Designing a nanobody against an S24 family peptidase

Our target is an S24 family peptidase from Phyllobacteriaceae: MKPDSRRDTSNQVAIPRYAIHASAGGGAVVLSEEVEDYFTVSPDWLGRYLPRGARAGIIEARGDSMEPTIADGDILILNFSIDSSAVNDGGVFVISVDGVLLVKRLQVTVDGHILIRSDNDLYEQEKVTREFADERITVHAKVVWSGGPIRRR

Our starting binder is a nanobody, numbered sequentially like the target: QVQLQESGGGSVQAGGSLRLSCVASGSTRSIRRMDWYRQAPGKQRELVAGINVIPPTHYGDFVKGRFTISRDNAKNTVYLQMDSLKPEDTAVYYCAAKKIRFGKPDEEYWGHGTQVTVSS

This is the structural model for those sequences.
Amino acid sequence: MKPDSRRDTSNQVAIPRYAIHASAGGGAVVLSEEVEDYFTVSPDWLGRYLPRGARAGIIEARGDSMEPTIADGDILILNFSIDSSAVNDGGVFVISVDGVLLVKRLQVTVDGHILIRSDNDLYEQEKVTREFADERITVHAKVVWSGGPIRRR
Amino acid sequence: QVQLQESGGGSVQAGGSLRLSCVASGSTRSIRRMDWYRQAPGKQRELVAGINVIPPTHYGDFVKGRFTISRDNAKNTVYLQMDSLKPEDTAVYYCAAKKIRFGKPDEEYWGHGTQVTVSS
């Protein structure tokens, strides 16, 4: 498909894509602050998944713990402009637990505990107290979109 | 439960540099984001820079590459390197930290501020 000979690029949004690397000092995984490239999309398309003005970023998923929701190698569009209401509504988040970076489904249960789930049911779920979560879990971003090449399965 | 202490402010001539520090103590492991804000007399407080535990960093539009936010996790310290300072940068600079709470509203913590004065 050929683009129109006149394109208005002034109305596009560039989403930075970040690399993952281990931090110095013993096992924490820290995304690189370096931008590998940019994903350019229309604001209308992005607005289906993010409020206007939200800071977005892209990472690549590793592992199978969130299958079938997220496959290994999928790109994930992240919303970094979240607050407690997003977490309390539930969803899939990028978090750290004691310095280990994870993609997990979070749910605040009626009894005040936090359920940390892998969507792949071969993985164990964890239920932790609010006090543990408030002290030990850092929520970095909400996953608002995932996608990748068509897979044979 | 988070205490923030800014330092590094002072007076400098235009074109000069300053490095601000913000040391966090208390319940720091779940802080997702630390920011620098500034407030000049008669103006609204405005975001200067923010840093998450993981990328991205963020800067106010007026920074235009002159300031750099960074973090030393071993010291629980966030820095603001300010280069090419202008008289318009004169303000009180505040460190702020945000924690996302589970089942509760966000918590925000603020330092007391440090004065930066840039003379022409």

The structures and binding effects here all come from computation, and none is measured.

At the site, the binder's CDR3 lays I100 and F102 against a hydrophobic patch around target V87 and V139. In CDR1, R32 hydrogen-bonds to the target backbone, while CDR2 rests on target L31, F80 and H140. Each design is compared with the reference, the best sequence so far.

1. D106V, in CDR3, is predicted to strongly destabilize the complex. The aspartate hydrogen-bonds to target S84, and the valine design has no reliable pose. Valine cannot make those side-chain bonds, which probably matter more than relieving repulsion from target D83.

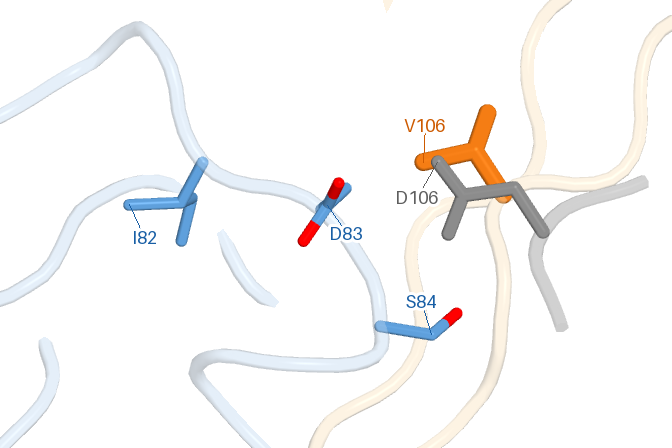
D106V, overlaid on the earlier pose, near target I82, D83 and S84, with the old side chain gray, the new one orange and target residues blue. Only one of the repeated predictions is pictured each time, with dashes for its possible hydrogen bonds; the text goes by what most predictions agree on, which may be fewer bonds.

2. With R32I/I51W/P56E, we get a large predicted destabilization. No dependable pose emerges. Isoleucine cannot reproduce R32's bonds to the backbone of target F80, V139 and H140, glutamate puts charge where P56 touches F80, and tryptophan adds bulk at a position with no steady contact. Any of these could be responsible.

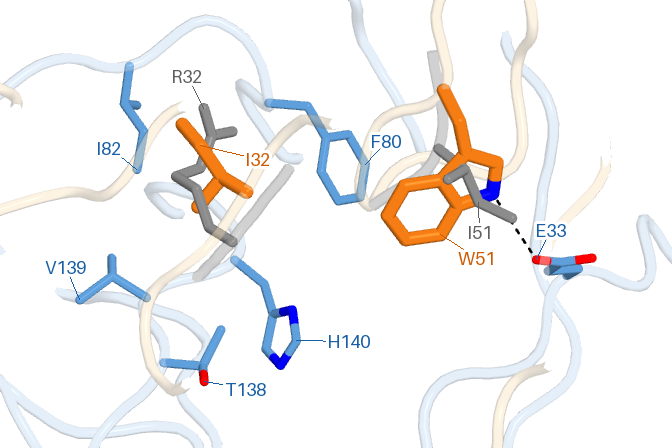
R32I and I51W with target E33, F80, V139 and H140.

3. N52Y/I100L/F102I is predicted to destabilize the complex. Y52 gains a hydrogen bond to target R55 and packs against F80, but L100 loses target V87, and I102 reaches only V87, I114 and V139 of the phenylalanine's broad patch. Poorer filling by CDR3 is a plausible cause, though the changes are not separated.

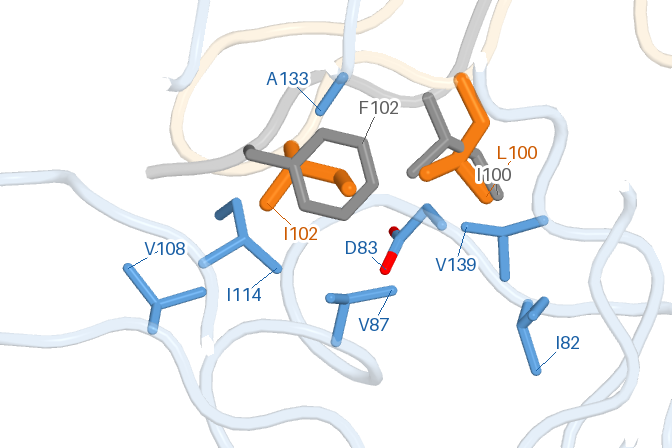
F102I and I100L with target I82, V87, I114 and V139.

4. For S27Y/R32H/G103P, the prediction is a much less stable complex. The model cannot place this binder with confidence. S27 only grazes the target, but histidine lacks R32's reach, and proline constrains the backbone where G103 bonds to target N88, so there are several suspects.

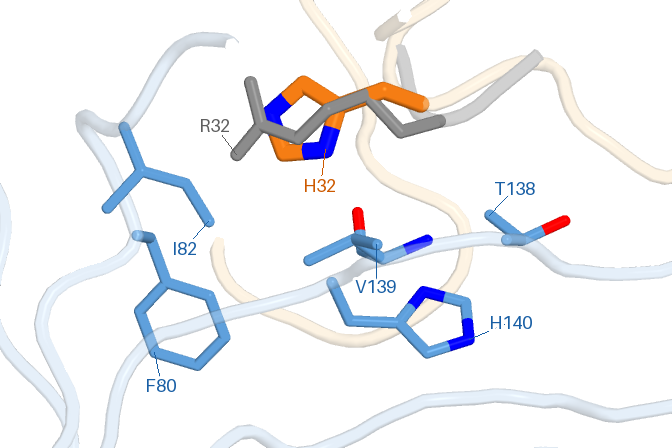
R32H with target F80, V139 and H140.

5. R29Y/N52Y/D106H is predicted to be destabilizing. There is no trustworthy pose to inspect. Removing R29 should ease repulsion from target R136, but the design also gives up the aspartate that bonds to target S84. That fits design 1 without singling out position 106.

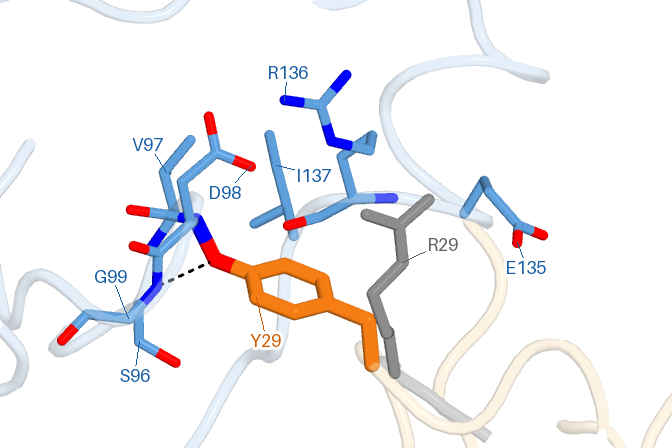
R29Y with target D98, E135 and R136.

6. R33G/I54L/K104Y is predicted to stabilize the complex. Glycine removes a positive charge close to target R55. L54 trades target F80 for L101, and Y104 keeps the backbone bond to target S84 while leaning on R130. Less repulsion is a reasonable explanation, but all three changes share the result. This becomes the reference.

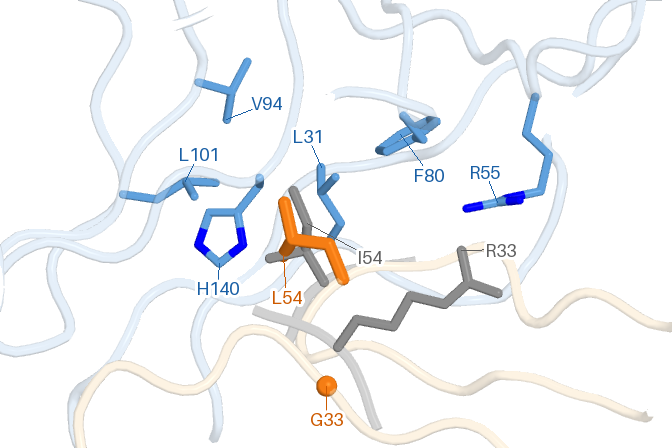
I54L and R33G with target L31, R55, F80 and L101.

7. R101H brings a predicted destabilization. Arginine forms a salt bridge with target D134, whereas the mostly neutral histidine offers a hydrogen bond. Binder Y104 also bonds to D134 now, but I100 loses target V87. Hydrogen bonds may be a poor substitute for the charge pair.

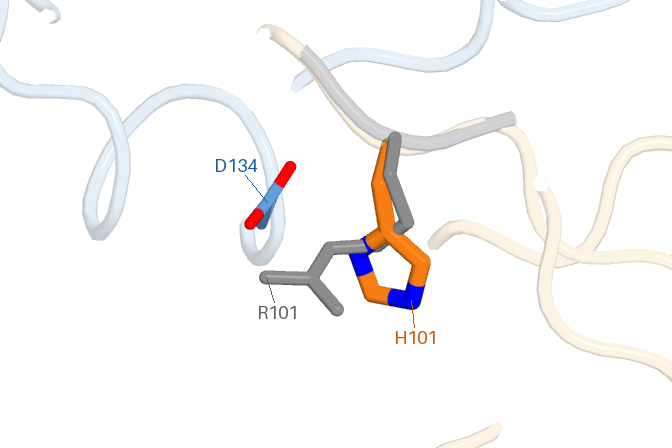
R101H with target D134.

8. S30T/L54I/Y104K is predicted to make the complex more stable. Threonine keeps serine's bond to the backbone of target D134 and, with its extra methyl group, also packs against E135, R136 and I137. The other changes restore starting residues: I54 regains target F80, and K104 sits near the like-charged target R130. We adopt this as the reference. Only S30T/R33G now separates it from the start, so the leucine and tyrosine are not needed for a predicted gain.

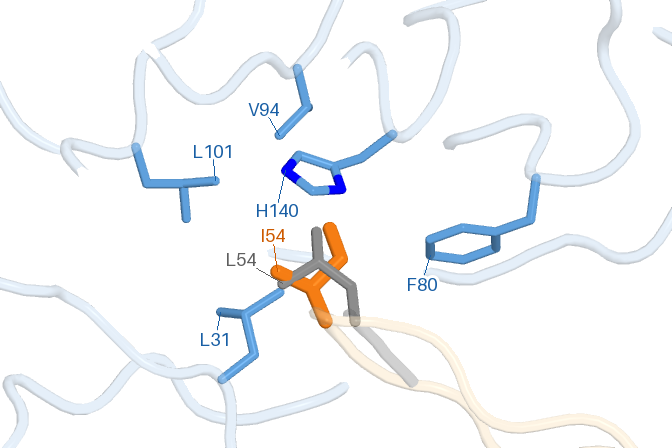
L54I with target L31, F80, L101 and H140.

9. I100W is predicted to destabilize the complex severely. Tryptophan exchanges target I82 for T138, and binder R32 loses its bonds to target F80, V139 and H140, gaining one to I82. The large ring seems to disturb the neighboring arginine's network.

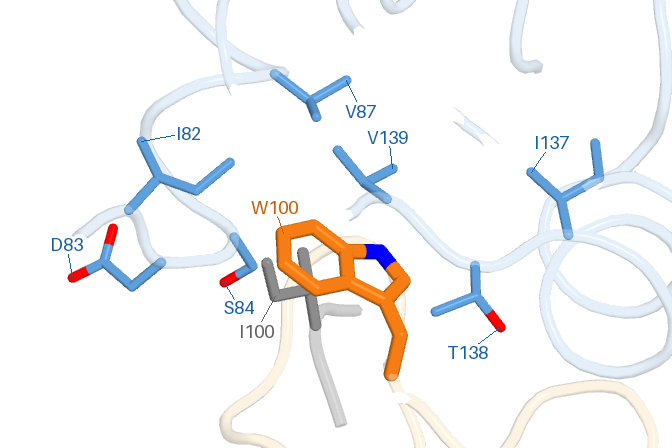
I100W with target I82, S84, T138 and V139.

10. I51A/T57S/R101S leaves predicted stability essentially unchanged. A51 makes no steady contact, and S57 hydrogen-bonds to target E33. S101 gives up the salt bridge to target D134, but binder K104 forms one instead. That handover may explain the contrast with design 7, where position 104 is tyrosine, though the new E33 bonds could also compensate. The reference stays.

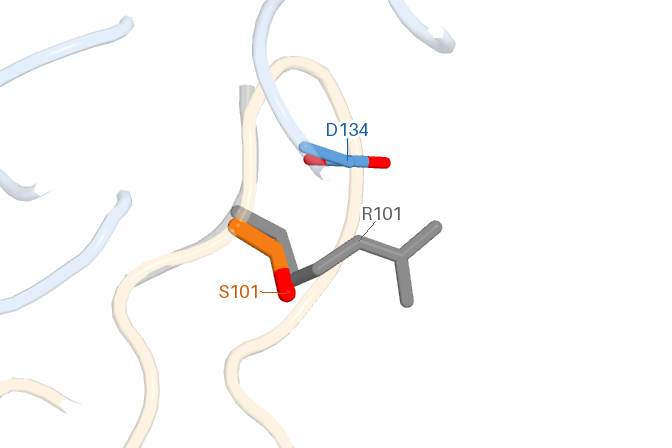
R101S with target D134.

11. Under I100F, the complex is predicted to lose stability. Phenylalanine keeps target S84 and V139 but loses I82 and D83, and binder T30 loses much of its contact despite new bonds elsewhere. As with tryptophan, an aromatic ring appears to fit here less well than the compact, branched isoleucine.

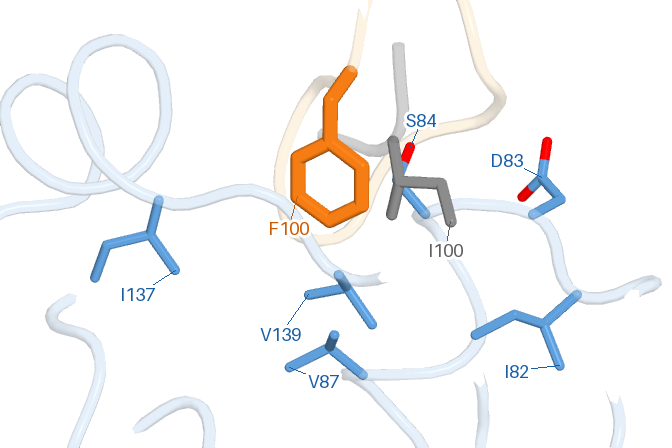
I100F with target I82, D83, S84 and V139.

12. K104R is predicted to be about neutral. Arginine keeps the backbone bond to target S84, remains near the like-charged R130 and adds a salt bridge to D134. Binder R101 already pairs with that aspartate, so a second partner may add little. We keep lysine.

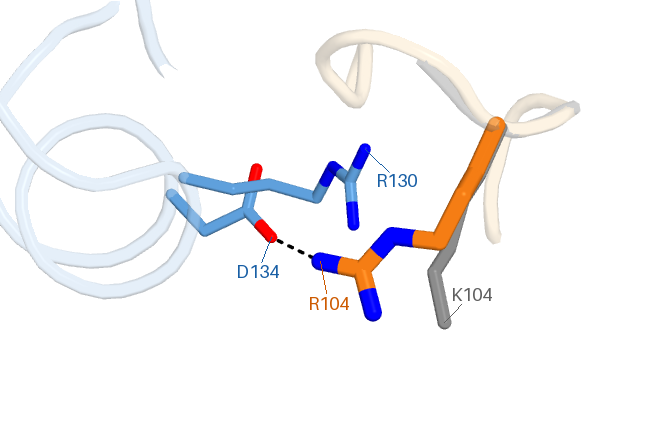
K104R with target R130 and D134.

13. P55G, in CDR2, is predicted to stabilize the complex. Proline contacts target Y18, L31, S32 and E33, while glycine only brushes L31. However, binder N52 gains a hydrogen bond to target H140, and R101 gains bonds to target S84 and D134. Glycine's flexibility may let the loop, and with it the whole binder, settle better. This is our new reference.

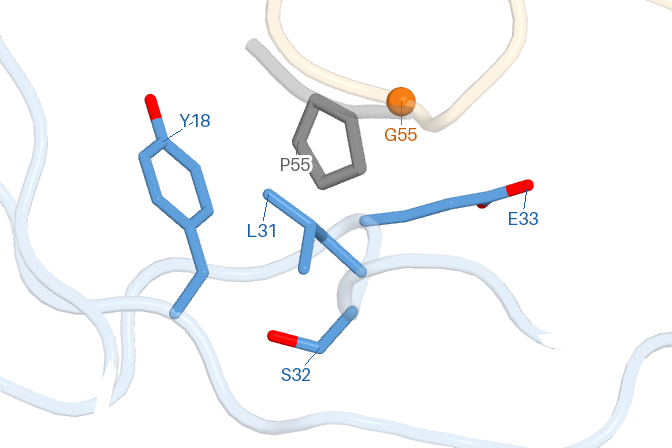
P55G with target Y18, L31, S32 and E33.

14. K98Q has no appreciable predicted effect on stability. Neither side chain at this CDR3 position steadily touches the target, which probably explains the tolerance, although binder I100 loses target V87. The reference is unchanged.

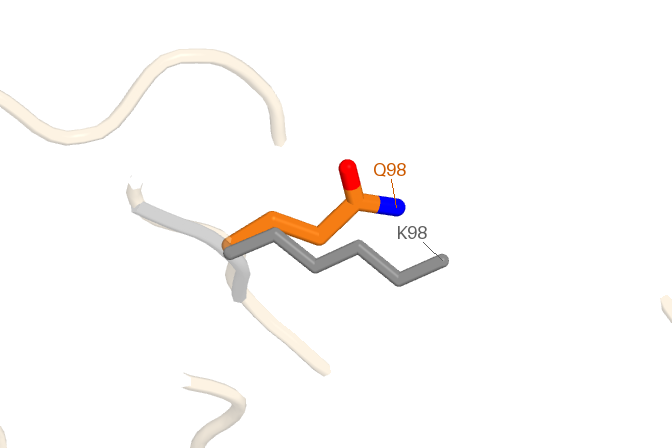
K98Q, with no target residue close enough to draw.

15. I54S/P56G/F102I is predicted to destabilize the complex greatly. No convincing pose remains. In the reference, I54 packs against target L31, L101 and H140, P56 against Y18, L31 and F80, and F102 against the hydrophobic patch. Shrinking all three probably strips too much nonpolar contact from two loops at once.

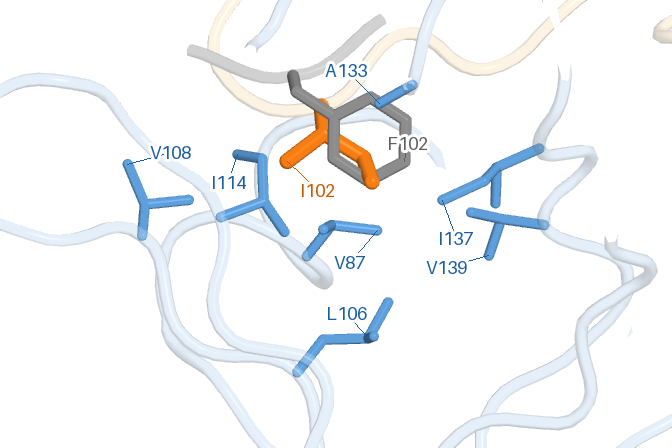
F102I with target V87, I114, A133, I137 and V139.

16. R32L is predicted to be destabilizing. Arginine bonds to the backbone of target F80, V139 and H140, whereas leucine only skims T138, V139 and H140. Binder N52 also loses its bond to H140. This single change suggests that arginine's hydrogen bonds outweigh its repulsion from target R55, consistent with designs 2 and 4.

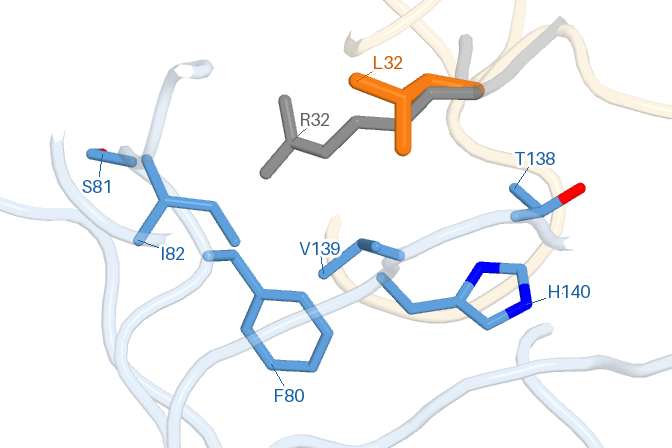
R32L with target F80, T138, V139 and H140.

The best overall is design 13, which carries S30T/R33G/P55G and is predicted to form a much more stable complex than the start: QVQLQESGGGSVQAGGSLRLSCVASGSTRTIRGMDWYRQAPGKQRELVAGINVIGPTHYGDFVKGRFTISRDNAKNTVYLQMDSLKPEDTAVYYCAAKKIRFGKPDEEYWGHGTQVTVSS

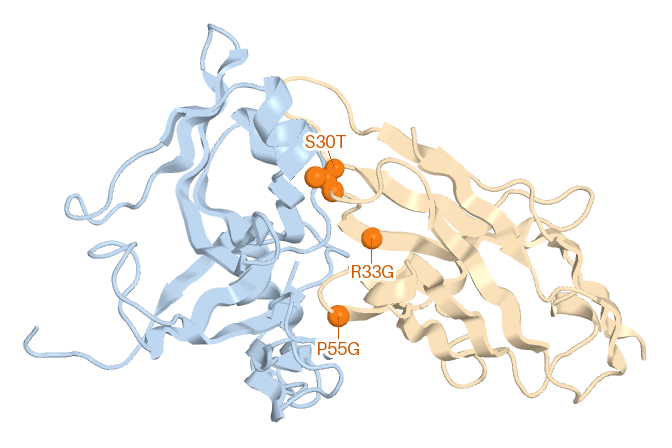
The final complex, with the target pale blue, the binder pale orange and side chains that differ from the start as orange spheres.

So what does this target want? The predictions favor a hydrophobic CDR3 core, with isoleucine at 100 and, on evidence from combined changes, phenylalanine at 102, against target V87 and V139. Around it they favor polar anchors: arginine at 32 for the target backbone, aspartate at 106 for target S84, and a positive charge at 101 or 104 for target D134.

In CDR2, they favor glycine at 55 between nonpolar residues at 54 and 56. In CDR1, they favor threonine at 30 and glycine at 33, though neither is tested alone. They argue against aromatic rings at 100, against replacing R32 or D106, and against shrinking several hydrophobic contacts together.